The starting design is a 94-residue minibinder that rests its second and fourth helices against a largely helical patch of its target, the Rho-binding antiterminator from Cytophagales.

Target: MNKAKPYNPINCSLYDYLEAWAVTQTPCKVTYLDAQNKEAYFTKTIVDLYIKDKVEYVKWNDGSSLRLDQLIEINGVRFWGMTC

Starting design: SILERLVRMVRTKSEEEVILEINKIYREMRREMSMREAFMMIMSEIYALMKQVKKMVERGEPGRERKKTLLKQLGTLAARLERRYREALAAAAQ

Predicted structure:
């Protein structure tokens, strides 16, 4: 999806949802675009939100991470196509 | 007031909704005042809310277990916001 392109920051209010879910340890039903630009799905909990090289990431309970701009929808909240 | 609004939400909304609202309020504060002022204000509101929720539990208000869970979550939120604030201070000093 964005492997070769600059990172696009997500809508600022959407970050607030991620933080709340991290605090509450809410299971996150995640839809995202994988490295092949195909929709993929999982359910995991958030253990951290961090920035590396000006790119925002969510770290899941299994130690894996996604860039926030790979997120399509979590728990019914649409991430893709939303503006600040 | 912010505290009155949050107290009403504790009685009428989920823990997730309360935490989300606090995050939104803090984001709004950061747009309107200095980083230090916003941090001090939101921390004050969080601790004041914790005190009120503790009183609700002591009074036997409905949802005792949910309120106890919320108290833990508010503590976690405070810790995470402090970490972020300290990281932001460190970044600004560079």
């Amino acid at each position: 999806m964005n492997k070769a392109k600059p990172y696009n920051p997500i809508n600022c209010s959407l970050y607030d949802y991620l933080e709340a879910w991290a605090v509450t340890q809410t299971p996150c039903k995640v839809t995202y675009l994988d490295a092949q630009n195909k929709e993929a799905y999982f359910t995991k909990t958030i253990v951290d939100l961090y920035i590396k090289d000006k790119v925002e990431y969510v770290k899941w309970n299994d130690g894996s991470s996604l860039r926030l701009d790979q997120l399509i929808e979590i728990n019914g909240v649409r991430f893709w196509g939303m503006t600040c | 007031s912010i505290l009155e609004r949050l107290v009403r939400m504790v009685r009428t909304k989920s823990e997730e909704e309360v935490i989300l609202e606090i995050n939104k309020i803090y984001r709004e504060m950061r747009r309107e005042m200095s980083m230090r002022e916003a941090f001090m204000m939101i921390m004050s509101e969080i601790y004041a809310l914790m005190k009120q929720v503790k009183k609700m539990v002591e009074r036997g208000e409905p949802g005792r277990e949910r309120k106890k869970t919320l108290l833990k979550q508010l503590g976690t939120l405070a810790a995470r916001l402090e970490r972020r604030y300290r990281e932001a201070l460190a970044a600004a000093a560079q």

On the binder's second helix, Ile19 and Leu20 cover the target's Tyr17, Ala20 and Val23, flanked by Glu16 at the target's Trp21 and Arg27 at its Asp16. The fourth helix also meets target Val23, and its Arg80, Arg83 and Arg84 pair with the target's Glu19 and Asp48. Every structure and binding effect here, however plausible, is computed rather than measured. All swaps are in the binder.

What comes of asparagine in place of Glu15 together with lysine in place of Tyr47? The pair outperforms the start in silico and is carried forward. Neither position steadily touches the target before or after, so contacts explain nothing, and neither swap can be credited alone.

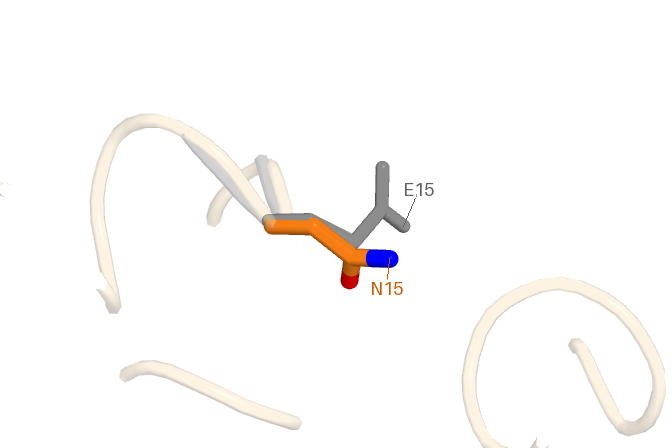
Asparagine in place of Glu15, with old side chains gray, new ones orange and target residues blue in these close-ups, though none is near enough here. Dashes in these pictures mark polar contacts in a single prediction; the text counts only contacts that most of the models share.

How does the design fare with aspartate in place of Arg27 and threonine in place of Arg83? It underperforms badly in silico, with no reliable placement on the target. Arg27 had formed a salt bridge with target Asp16 and a hydrogen bond to the Cys12 backbone, while Arg83 paired with target Asp48. Removing positive charge and adding negative charge probably suits this acidic surface poorly, though the swaps share the blame.

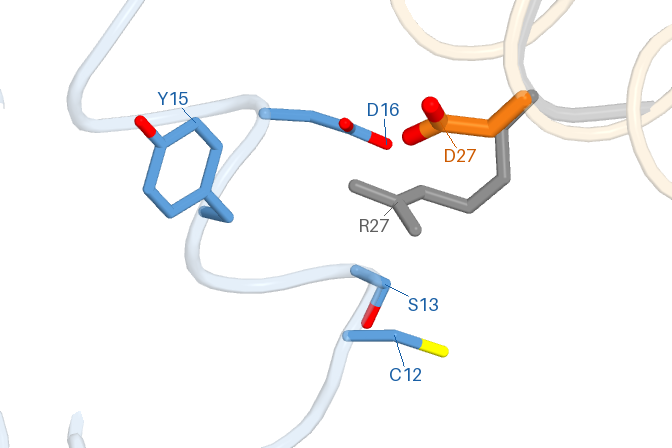
Aspartate in place of Arg27, overlaid on the earlier pose beside target Cys12, Ser13, Tyr15 and Asp16.

What does methionine in place of Asn23 do? The predicted effect is positive, making this the best design so far. Asparagine's hydrogen bond to the backbone of target Asp16 goes, and methionine lies against both Asp16 and Glu19. A less polar residue that favors helices may be worth more here than that bond.

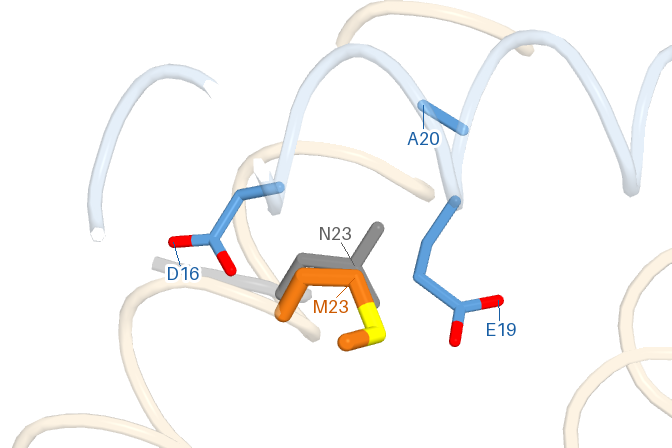
Methionine in place of Asn23, near target Asp16, Glu19 and Ala20.

Does glutamine in place of Lys24 matter? It is predicted to be harmless, but no gain, and is not kept. Glutamine settles against target Asp16, which lysine only grazed, while binder Leu20 loses touch with target Ala20. The small shifts may cancel.

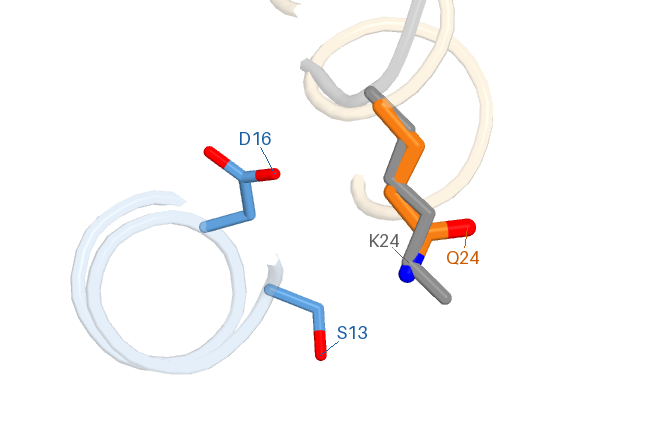
Glutamine in place of Lys24, near target Ser13 and Asp16.

What about arginine in place of Glu32? The predicted effect is neutral, and glutamate stays. Neither side chain has a lasting contact with the target, so this charge reversal is probably too remote to count.

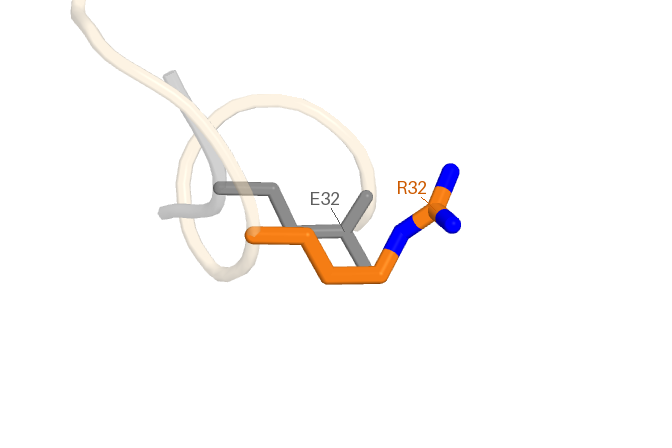
Arginine in place of Glu32, with no target residue close enough to draw.

What follows from glutamine in place of Arg84? It draws level in silico, so arginine remains. Arginine lay against target Tyr15, hydrogen-bonded to it and formed a salt bridge with Glu19; glutamine offers only a hydrogen bond to Glu19. A neutral polar partner seems sufficient, perhaps because binder Arg80 supplies charge nearby.

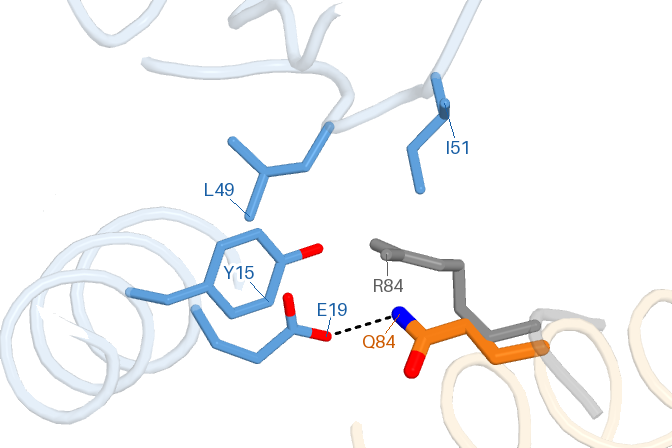
Glutamine in place of Arg84, near target Tyr15, Glu19, Leu49 and Ile51.

How does threonine in place of Leu20 compare? It is predicted to be harmful and is dropped. Leucine spanned the target's Asp16, Tyr17 and Ala20, whereas threonine reaches only Tyr17. The shorter, more polar side chain probably leaves this patch poorly covered.

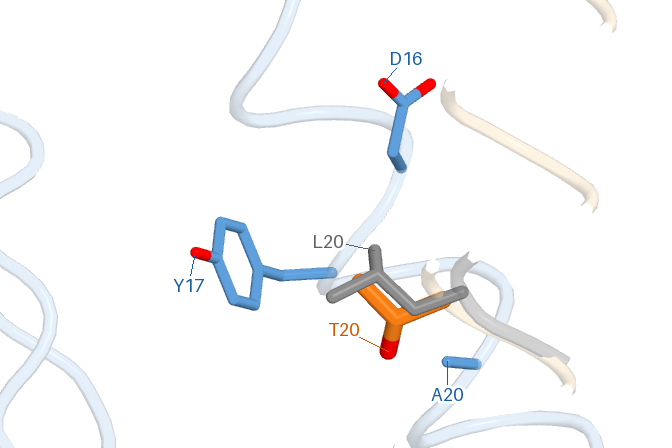
Threonine in place of Leu20, near target Asp16, Tyr17 and Ala20.

What happens with arginine in place of Lys24? The prediction hardly moves, and lysine stays. Arginine merely brushes the target's Ile10 and Asp16, much as lysine brushed Asp16. This position on the rim appears to accept several long polar side chains.

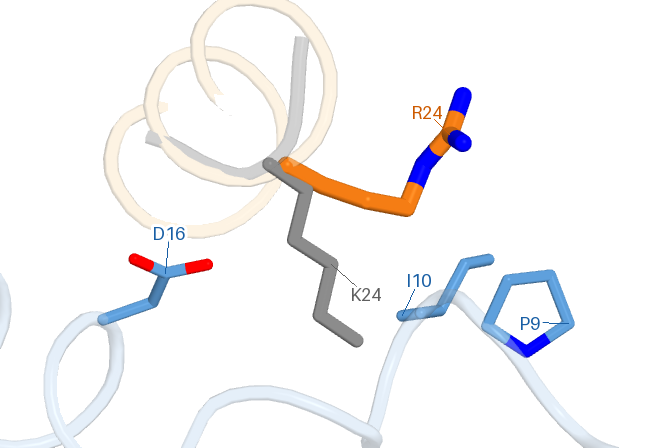
Arginine in place of Lys24, near target Pro9, Ile10 and Asp16.

Where does serine in place of Glu16 leave the design? It underperforms in silico and is set aside. Glutamate rested against target Trp21 and hydrogen-bonded to both Trp21 and Thr26. Serine only skims the target's Ala20, Trp21 and Thr24, apparently too short to make those bonds. An added contact between binder Thr76 and target Val23 does not make up for it.

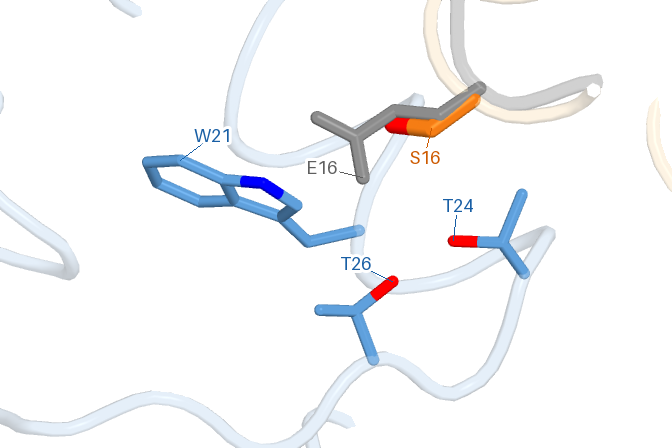
Serine in place of Glu16, near target Trp21, Thr24 and Thr26.

What if asparagine returns in place of Met23 and tyrosine in place of Lys47? The predicted effect is negative, so both are discarded. Asparagine regains its hydrogen bond to the backbone of target Asp16, but binder Leu20 loses target Ala20 and binder Arg84 loses its bond to target Tyr15. Position 47 still makes no steady contact. The result agrees with the earlier preference for methionine, although this trial cannot separate the swaps.

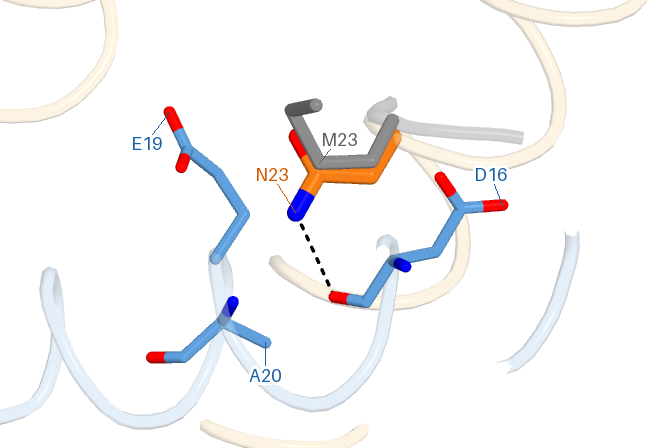
Asparagine in place of Met23, near target Asp16, Glu19 and Ala20.

How is asparagine in place of Leu20 received? It is predicted to be very harmful, and leucine is retained. Leucine's broad contact dwindles to a faint touch on target Ala20, and binder Glu16 no longer lies against target Trp21. With threonine's result, this suggests a need for nonpolar bulk.

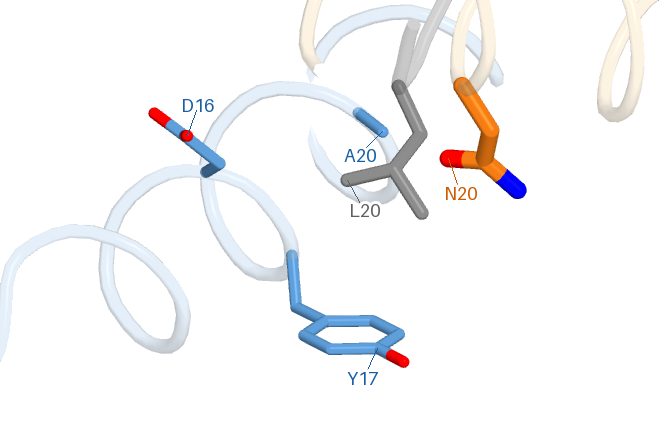
Asparagine in place of Leu20, near target Asp16, Tyr17 and Ala20.

What is the effect of glutamine in place of Ile19? The variant underperforms by a wide margin in silico and is dropped, its position on the target now uncertain. Isoleucine sat against the target's Ala20 and Val23, whose hydrocarbon side chains offer an amide no hydrogen-bond partner. That mismatch is the likely cause.

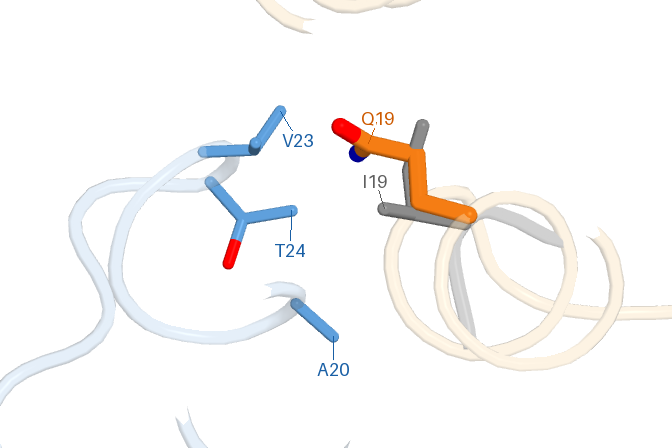
Glutamine in place of Ile19, overlaid on the earlier pose beside target Ala20, Val23 and Thr24.

What does aspartate in place of Leu77 bring? The predicted effect is strongly negative, so leucine stays. Both residues touch target Val23, so the contacts alone do not explain it. Pressing a charge against valine, on an already acidic surface, is probably costly.

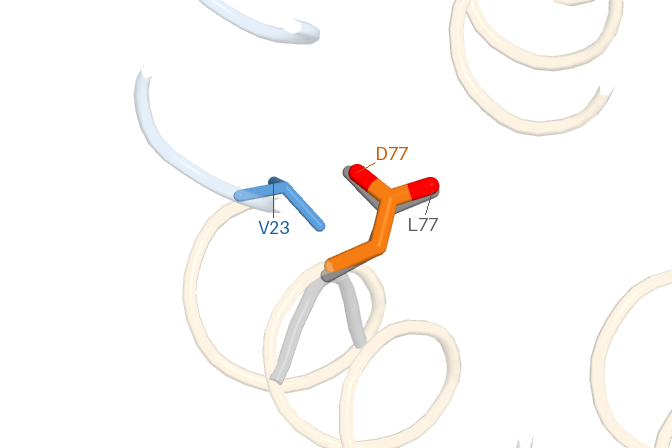
Aspartate in place of Leu77, beside target Val23.

Does histidine in place of Gln73 change things? It is predicted to be harmless, without improving on glutamine, and is not adopted. Both lie against the target's Val23 and Thr24, and histidine adds a hydrogen bond to the Val23 backbone. An extra bond evidently need not strengthen predicted binding.

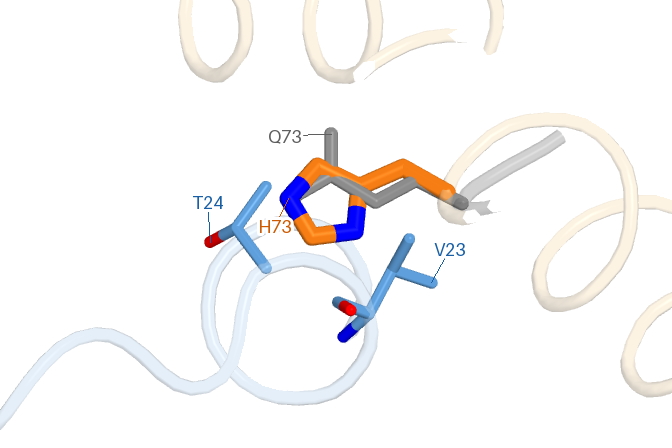
Histidine in place of Gln73, near target Val23 and Thr24.

How do threonine in place of Ile19 and proline in place of Arg27 fare together? They underperform severely in silico, yield no dependable model of the complex, and are discarded. Threonine offers the target's Ala20 and Val23 less nonpolar surface. Proline cannot make arginine's salt bridge with target Asp16 and tends to disrupt helices. Either or both could be responsible.

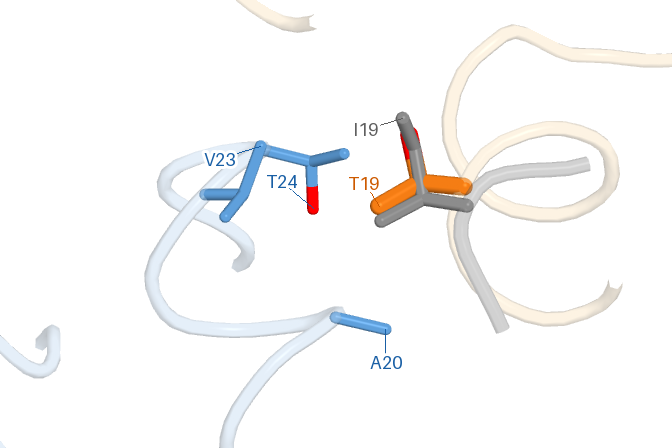
Threonine in place of Ile19, with target Ala20, Val23 and Thr24.

What results from serine in place of Glu16 with glycine in place of Leu20? The combination is predicted to be very harmful and is not kept. Serine again loses the bonds to target Trp21 and Thr26, while glycine leaves target Tyr17 and scarcely meets Asp16 and Ala20. Serine alone cost less, so losing leucine probably adds to the damage.

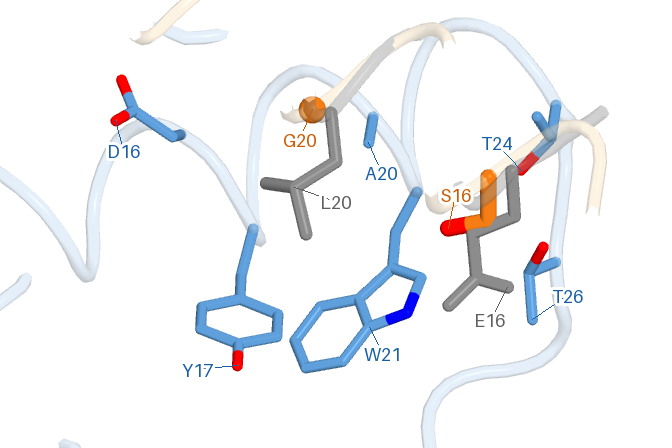
Serine in place of Glu16 and glycine in place of Leu20, near target Asp16, Tyr17, Ala20, Trp21 and Thr26.

What does alanine in place of Met23 do? It is predicted to be helpful and is carried forward. Alanine keeps touching target Asp16 but gives up Glu19, and binder Arg84 loses its bond to target Tyr15. However, the binder's Ile19, Lys24 and Thr76 now rest against the target's Thr24, Asp16 and Val23, respectively. Like methionine, alanine is nonpolar and favors helices, and its small size may let its neighbors settle closer.

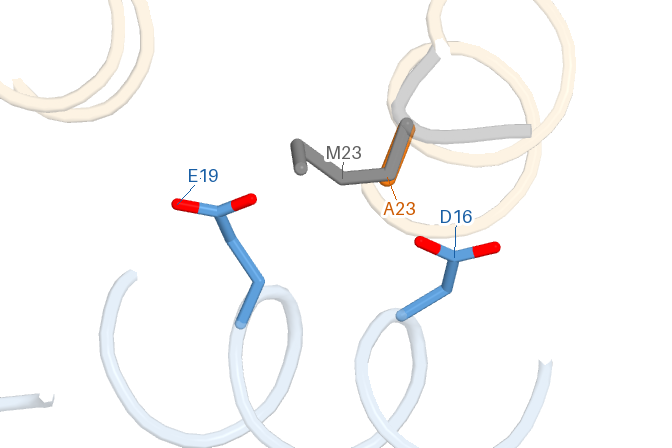
Alanine in place of Met23, near target Asp16 and Glu19.

That design is the best overall. It carries Asn15, Ala23 and Lys47, has a confidently modelled interface, and far outperforms the start in silico.

Final design: SILERLVRMVRTKSNEEVILEIAKIYREMRREMSMREAFMMIMSEIKALMKQVKKMVERGEPGRERKKTLLKQLGTLAARLERRYREALAAAAQ

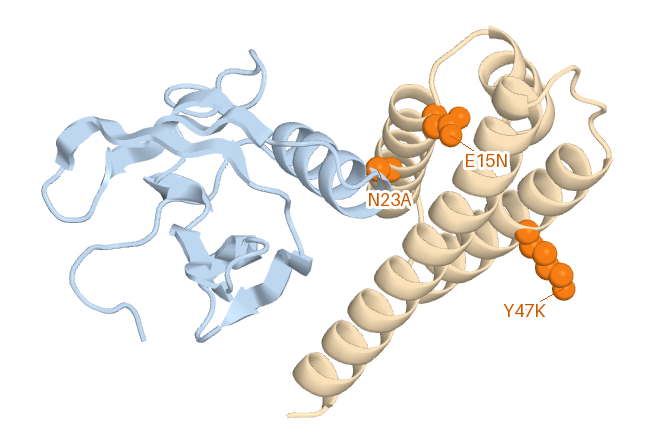
The whole final complex, with the target pale blue, the binder pale orange and the side chains that differ from the start as orange spheres.

The predictions favor a nonpolar core of binder Ile19, Leu20 and Leu77 over the target's Tyr17, Ala20 and Val23, with alanine at binder position 23. Around it, they favor the reach of binder Glu16 toward target Trp21 and Thr26, and arginines facing the target's acidic Asp16, Glu19 and Asp48. That last preference is less certain, since binder Arg27 and Arg83 change only alongside other swaps and Arg80 is untested. Binder positions 24, 73 and 84 tolerate the polar alternatives tried. The things to avoid, by these predictions, are polar, charged or undersized residues at binder positions 19, 20 and 77, a short side chain at 16, and probably an acid or proline at 27.